# Substitutions in a nanobody modelled against TusC

The target was TusC from Gammaproteobacteria, a subunit of a sulfurtransferase complex involved in tRNA modification.

Target sequence: MKSVAFVFSHMPYGTSSGLEGLNAALAVGRLNKNLGIFFIGDGILQLYPDQHPEIILNRHYYSTFYVLKLYGIKKYYLCFDSLVERGLSVKEFHLLDVNIVDSKTIKKQLVSYDHVLTF

Starting nanobody: QVQLQESGGGLVQAGGSLRLSCAASGSTSRVLAMGWYRQAPGKEREQVAGILRNGSTNYADSVKGRFTISRDNDTVYLQMNSLKPEDTAVYYCAAALSVRLDRESDYDYWGQGTQVTVSS

Predicted starting complex, target first:
């Protein structure tokens, strides 16, 4: 079974790329459990809990990432360097069981995948 | 390929202080977290304190305000003040290449441990 990496690189607002990536990962994840989900750059904000009331409207979208876990997808990676650049705390990233690793490790991991899709 | 060497353990009276050191060597450039665990006789191993490469720290409730973890390059320190007999344990240094919340099993490398004994 081919390995597929889904790379989220954009924030949840101002573009639909995050939602498109999530929908693609869910569609593939029904049939293929050999998926890696990667959050880099602004993409780490896809998993950052919203502190504003208007952002509650995106809660269905944010919490829908949890469905990947219910599908048995286990490999979640979040870039440590991206956290540091944005001044964010690792304690906020609890929706999924993410492996927080440095950017060099993410690049090494991605080379090992048969397919890499970026959103 | 990370080796950890603890030092600084010993016997101390209640109310006293000790400073533990853990020197990391080998392939340390990708270590993102280091920490201290302890295991008392007849008890499960528990996390005492942790520190991330960016300086963020965490502590077990039982040691907050008394213990301070710090890092200088590849060496991590645990300053233990106001020691109690309950702090008696073997203290282990650990290092991780990845970080997950609340998971001891995420630590990839462990030291051999250093004994801390606090007498009344």
């Amino acid at each position: 079974m081919k390995s597929v990496a889904f790379v989220f690189s954009h924030m949840p607002y101002g573009t639909s790329s995050g939602l498109e990536g999530l929908n693609a990962a869910l569609a593939v994840g029904r049939l293929n459990k050999n998926l890696g989900i990667f959050f880099i750059g602004d993409g780490i904000l896809q998993l950052y809990p919203d502190q504003h009331p208007e952002i509650i409207l995106n809660r269905h979208y944010y919490s829908t990432f949890y469905v990947l876990k219910l599908y048995g997808i286990k490999k979640y990676y979040l870039c440590f360097d991206s956290l540091v650049e944005r001044g964010l705390s690792v304690k906020e990233f609890h929706l999924l069981d993410v492996n927080i690793v440095d950017s060099k490790t993410i690049k090494k991991q991605l080379v090992s995948y048969d397919h890499v899709l970026t959103f | 390929q990370v080796q950890l060497q603890e030092s600084g353990g010993g016997l101390v009276q209640a109310g006293g202080s000790l400073r533990l050191s853990c020197a990391a060597s080998g392939s340390t450039s990708r270590v993102l977290a280091m920490g201290w665990y302890r295991q008392a006789p007849g008890k499960e191993r528990e996390q005492v304190a942790g520190i991330l490469r960016n300086g963020s720290t965490n502590y077990a409730d039982s040691v907050k305000g008394r213990f301070t973890i710090s890092r200088d390059n590849d060496t991590v320190y645990l300053q233990m003040n106001s020691l109690k007999p309950e702090d008696t344990a073997v203290y282990y240094c650990a290092a991780a290449l990845s970080v997950r919340l609340d998971r001891e099993s995420d630590y990839d490398y462990w030291g051999q441990g250093t004994q801390v004994t606090v007498s009344s």

The site comprised target helix residues F80, D81, V84, V90, K91, K104, T105 and K108, strand residues N99 to V101, and loop residues F93, H94, D97, V98 and D102. Numbering is sequential along each chain and follows no antibody scheme. All structures and effects came from computation, and none was measured by experiment. Each variant was compared with its parent, the best design up to that point.

## 1. Position 101

The first substitution was L to W at position 101, in CDR3, where leucine lay against target V90, K91, F93 and H94. It was predicted to be harmful. No reliable binding mode emerged, suggesting that this parent did not readily accommodate the larger ring.

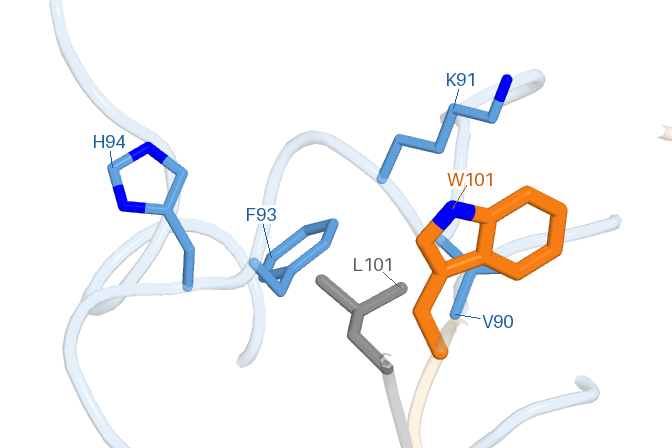
L to W at position 101 near target V90, K91, F93 and H94, with the old side chain gray, the new one orange and target residues blue. These views use one predicted model apiece and draw its polar contacts as dashes; only those that persist from model to model count as bonds in the text.

## 2. Position 53

R to Y at position 53 replaced a CDR2 arginine that rested on target F80 and formed a salt bridge with D81. The change was predicted to be harmful, and the model could not place the nanobody with confidence. Tyrosine can cover an aromatic ring but lacks the charge that probably mattered here.

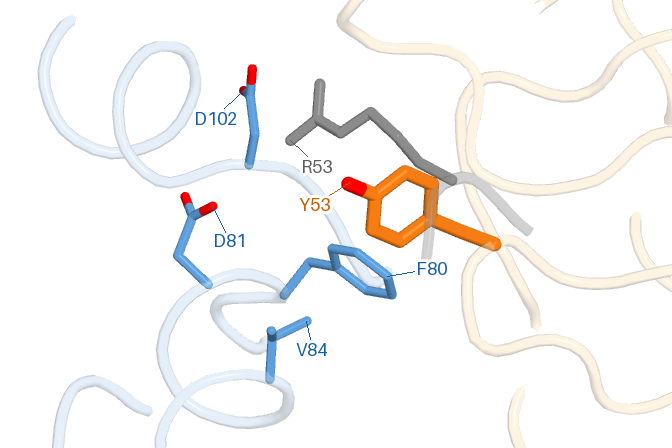
R to Y at position 53 near target F80, D81, V84 and D102.

## 3. Position 99

V to M at position 99 altered a CDR3 residue whose backbone hydrogen-bonded to that of target I100. The predicted effect was harmful, with no dependable complex. Valine favors an extended backbone and may have supported this pairing better than flexible methionine.

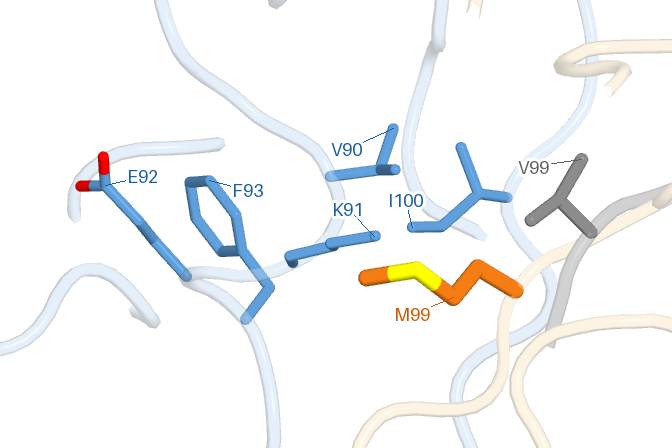
V to M at position 99 near target V90, K91, F93 and I100.

## 4. Positions 30 and 101

This variant combined R to L at position 30 with L to W at position 101. In CDR1, R30 sat near the like-charged target K108, while L101 met the V90 to H94 patch. The pair was predicted to be harmful and left the docking uncertain. Any relief of repulsion apparently failed to offset the tryptophan.

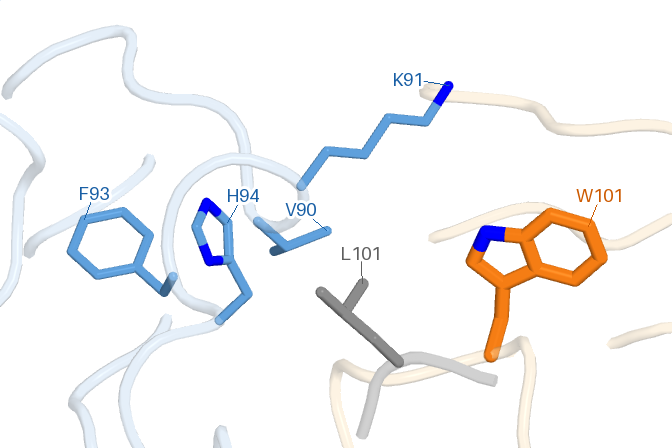
L to W at position 101, overlaid on the parent's pose, near target V90, K91, F93 and H94.

## 5. Positions 56 and 101

S to R at position 56 accompanied L to W at position 101. The CDR2 serine had no persistent target contact, whereas L101 touched V90, K91, F93 and H94. This too was predicted to be harmful. No clear binding mode formed, as with the tryptophan alone.

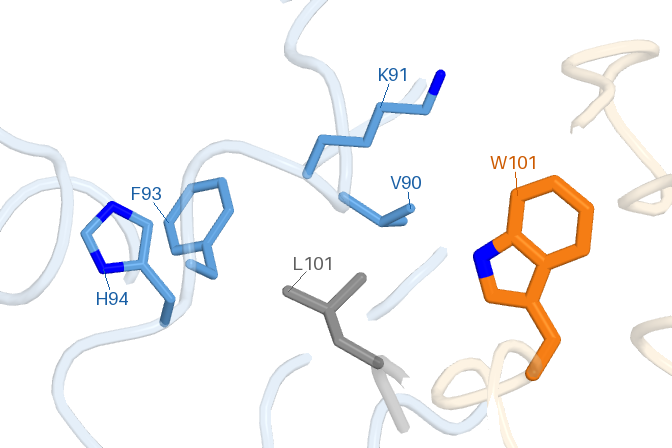
L to W at position 101, superimposed on the parent's pose, with target V90, K91, F93 and H94.

## 6. Positions 53 and 99

R to Y at position 53 and V to Y at position 99 replaced the residues engaging target F80 and D81, and the I100 backbone, respectively. Together they were predicted to be harmful, with no reliable placement. The lost charge could have sufficed, leaving the effect of Y99 unknown.

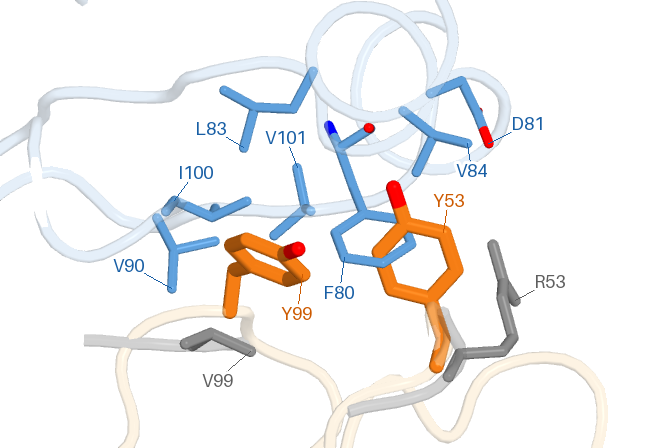
R to Y at position 53 and V to Y at position 99, overlaid on the parent's pose, near target F80, D81, V90 and I100.

## 7. Positions 97 and 101

L to F at position 97 was paired with L to W at position 101. In CDR3, L97 only grazed target I100 and V101, and L101 covered the V90 to H94 patch. The combination was predicted to be helpful and became the parent.

W101 lay against target F93 and H94, while F97 remained peripheral. Nanobody V99 gained packing with target V90 and I100, although L52 loosened from V90 and R100 from N99. Since W101 alone had been unfavorable, F97 may have shaped the loop to accept it, but its own contacts did not explain the gain.

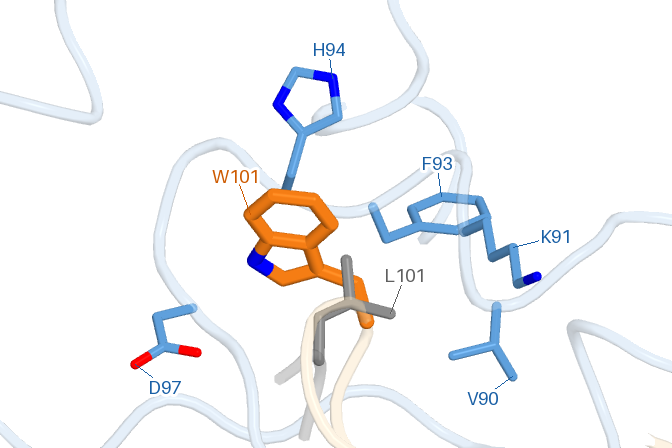
L to W at position 101 near target V90, K91, F93, H94 and D97.

## 8. Position 53

R to S at position 53 replaced an arginine now salt-bridged to target D81 and D102. It was predicted to be very harmful, and no credible complex remained. Like tyrosine, serine offered these acids no countercharge, the likely common cause.

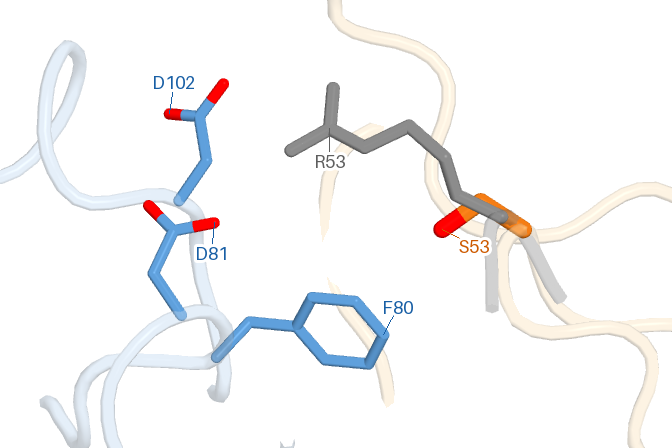
R to S at position 53 near target F80, D81 and D102.

## 9. Position 52

L to R at position 52 changed a CDR2 leucine in light contact with target F80 and V90. The prediction was strongly harmful, with the binding mode unresolved. A charged group may have been poorly tolerated beside these nonpolar residues.

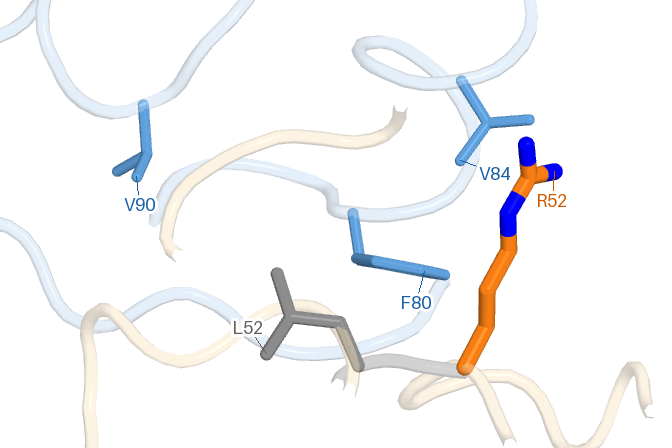
L to R at position 52 near target F80, V84 and V90.

## 10. Positions 29 and 30

S to Q at position 29 and R to F at position 30 altered CDR1, where S29 brushed target D102 and R30 lay near K108. They were predicted to be very harmful. The docking became uncertain despite removal of the like charge, and neither substitution could be singled out.

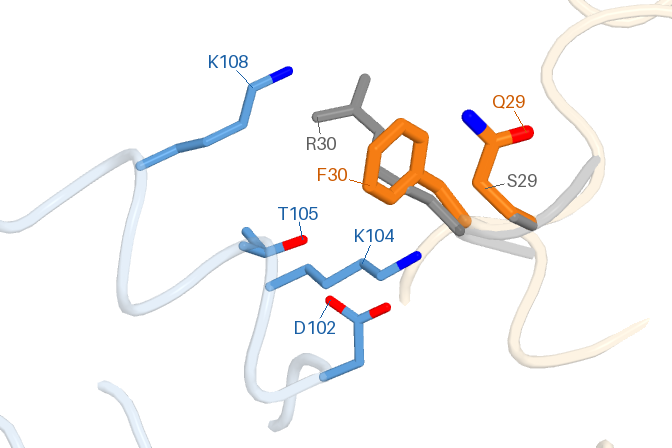
S to Q at position 29 and R to F at position 30, overlaid on the parent's pose, near target D102, K104, T105 and K108.

## 11. Positions 32 and 99

L to F at position 32 was combined with V to W at position 99. In CDR1, L32 contacted target F80 and V101, while V99 touched V90 and I100 and paired with the latter's backbone. The variant was predicted to be strongly harmful and could not be docked reliably. Either larger ring might have crowded the interface.

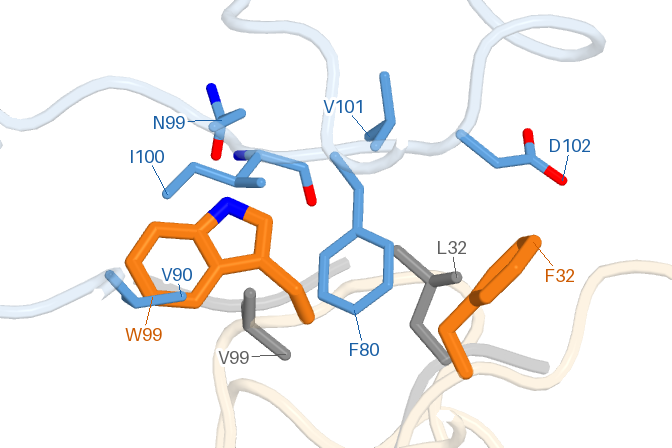
L to F at position 32 and V to W at position 99, superimposed on the parent's pose, near target F80, V90, I100 and V101.

## 12. Position 54

N to R at position 54 replaced a CDR2 asparagine nestled against target F80 and V84. A large harmful effect was predicted, with no settled binding mode. Arginine was perhaps too long or too charged for this nonpolar helix face.

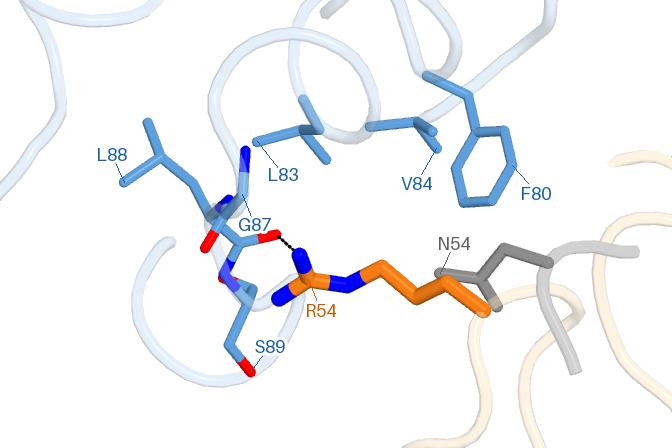
N to R at position 54 near target F80, L83, V84 and L88.

## 13. Positions 32 and 103

L to S at position 32 came with R to I at position 103. L32 touched target F80 and V101, whereas R103 in CDR3, initially salt-bridged to target D97, no longer had a lasting contact. The pair was predicted to be very harmful, leaving no trustworthy complex. Lost hydrophobic packing at position 32 was a plausible cause, though it was not isolated.

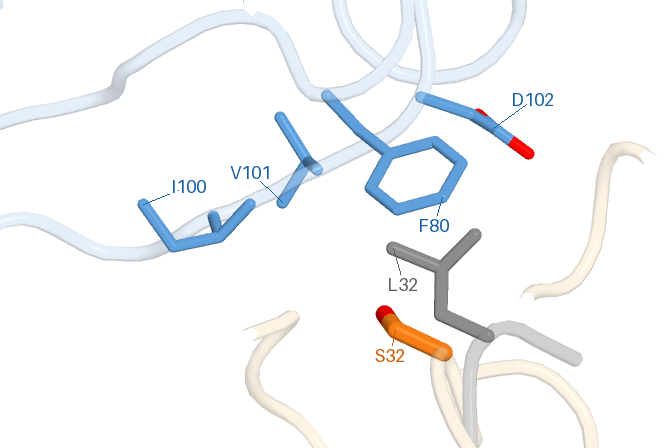
L to S at position 32 near target F80, I100, V101 and D102.

## 14. Positions 100 and 101

This variant carried R to H at position 100 and W to H at position 101. R100 had formed a salt bridge with target D97 and a hydrogen bond with N99, and W101 had met F93 and H94. The outcome was predicted to be strongly harmful, with placement uncertain. Histidine, mostly neutral and smaller than either residue, probably replaced the charge or the broad ring poorly.

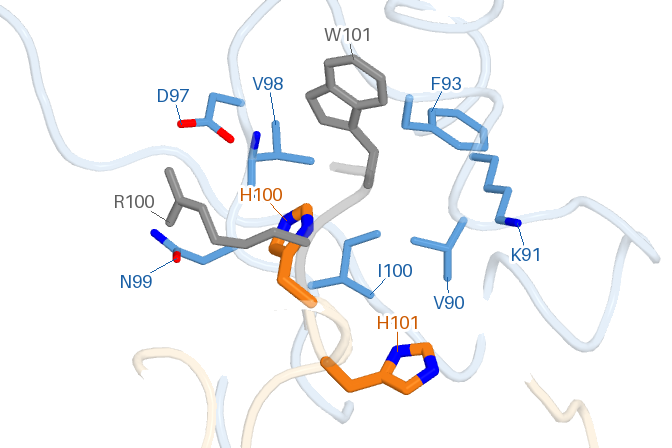
R to H at position 100 and W to H at position 101, overlaid on the parent's pose, near target F93, D97 and N99.

## 15. Position 32

L to I at position 32 exchanged the leucine against target F80 and V101 for its isomer. It was predicted to be very helpful and was carried forward. I32 kept the F80 contact but not that with V101, and nanobody W101 gained packing against target D97. Branching nearer the backbone may have improved the seating, though the contacts hardly explained so large a gain.

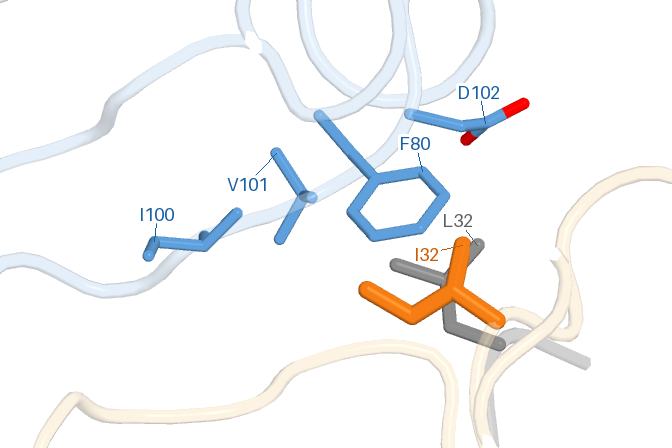
L to I at position 32 near target F80, I100, V101 and D102.

## 16. Positions 30 and 102

R to L at position 30 was paired with D to N at position 102, in CDR3. R30 had touched target D102 and K104 and hydrogen-bonded to T105, but lay near K108. The nanobody's own D102 sat near the like-charged target D97. The pair was predicted to be helpful and became the parent.

L30 rested against target K104, and N102 made no persistent contact. Nanobody I32 gained contact with target V101, while R100 lost a hydrogen bond to the target D97 backbone. Reduced repulsion likely explained the gain, which could not be assigned to either substitution alone.

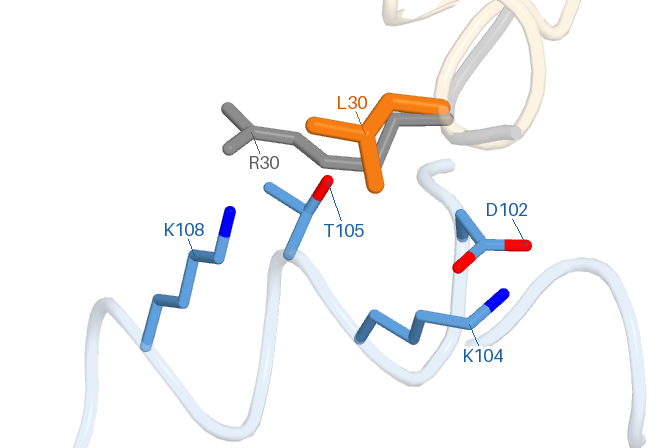
R to L at position 30 near target D102, K104, T105 and K108.

## 17. Positions 30 and 53

L to R at position 30 was combined with R to Y at position 53. L30 had contacted target K104, and R53 had lain on F80 while salt-bridging D81 and D102. The variant was predicted to be very harmful, with no dependable binding mode. Losing the charge at position 53 probably contributed, and renewed repulsion from target K108 may have too.

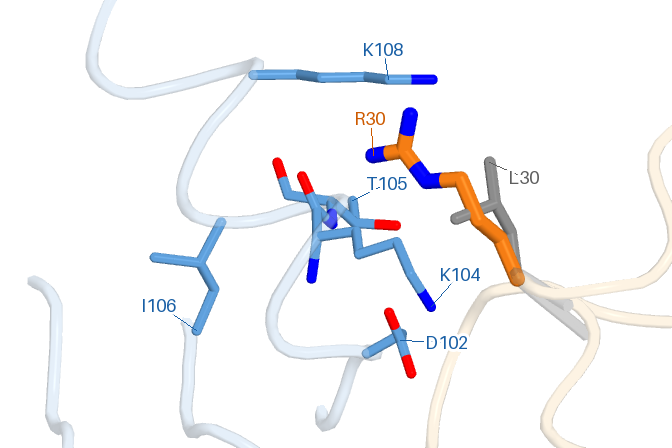
L to R at position 30, overlaid on the parent's pose, near target D102, K104, T105 and K108.

## Final design and preferences of the site

Variant 16 was the best overall, carrying L30, I32, F97, W101 and N102. It was predicted to be far better than the starting nanobody, and its interface was modelled with confidence.

Final nanobody: QVQLQESGGGLVQAGGSLRLSCAASGSTSLVIAMGWYRQAPGKEREQVAGILRNGSTNYADSVKGRFTISRDNDTVYLQMNSLKPEDTAVYYCAAAFSVRWNRESDYDYWGQGTQVTVSS

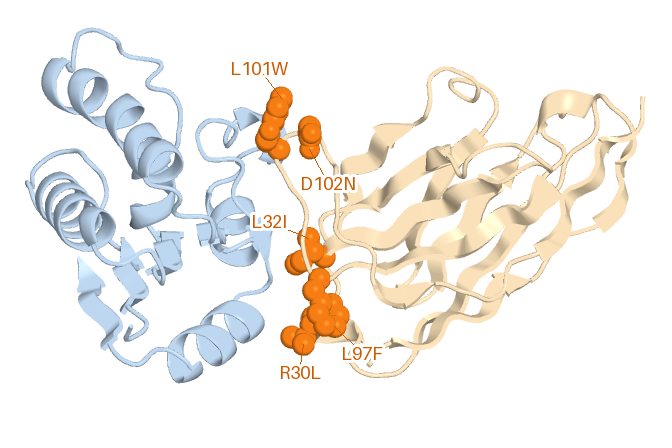
The final complex, with the target pale blue, the nanobody pale orange and side chains differing from the start as orange spheres.

The predictions favored hydrophobic packing around target F80 and V101, with isoleucine preferred at nanobody position 32. Nearby, nanobody L52 met target V90, and N54 met F80 and V84. Arginine at position 53 suited target D81 and D102, while arginine at position 100 paired with target D97. Compact valine at position 99 supported backbone pairing with target I100. Tryptophan at position 101 covered target K91, F93, H94 and D97, but was favored only alongside nanobody F97.

Neutral residues at positions 30 and 102, tested together as leucine and asparagine, were preferred near target K108 and D97. The predictions disfavored removing the charge at position 53, introducing arginine at position 52 or 54, and enlarging position 99.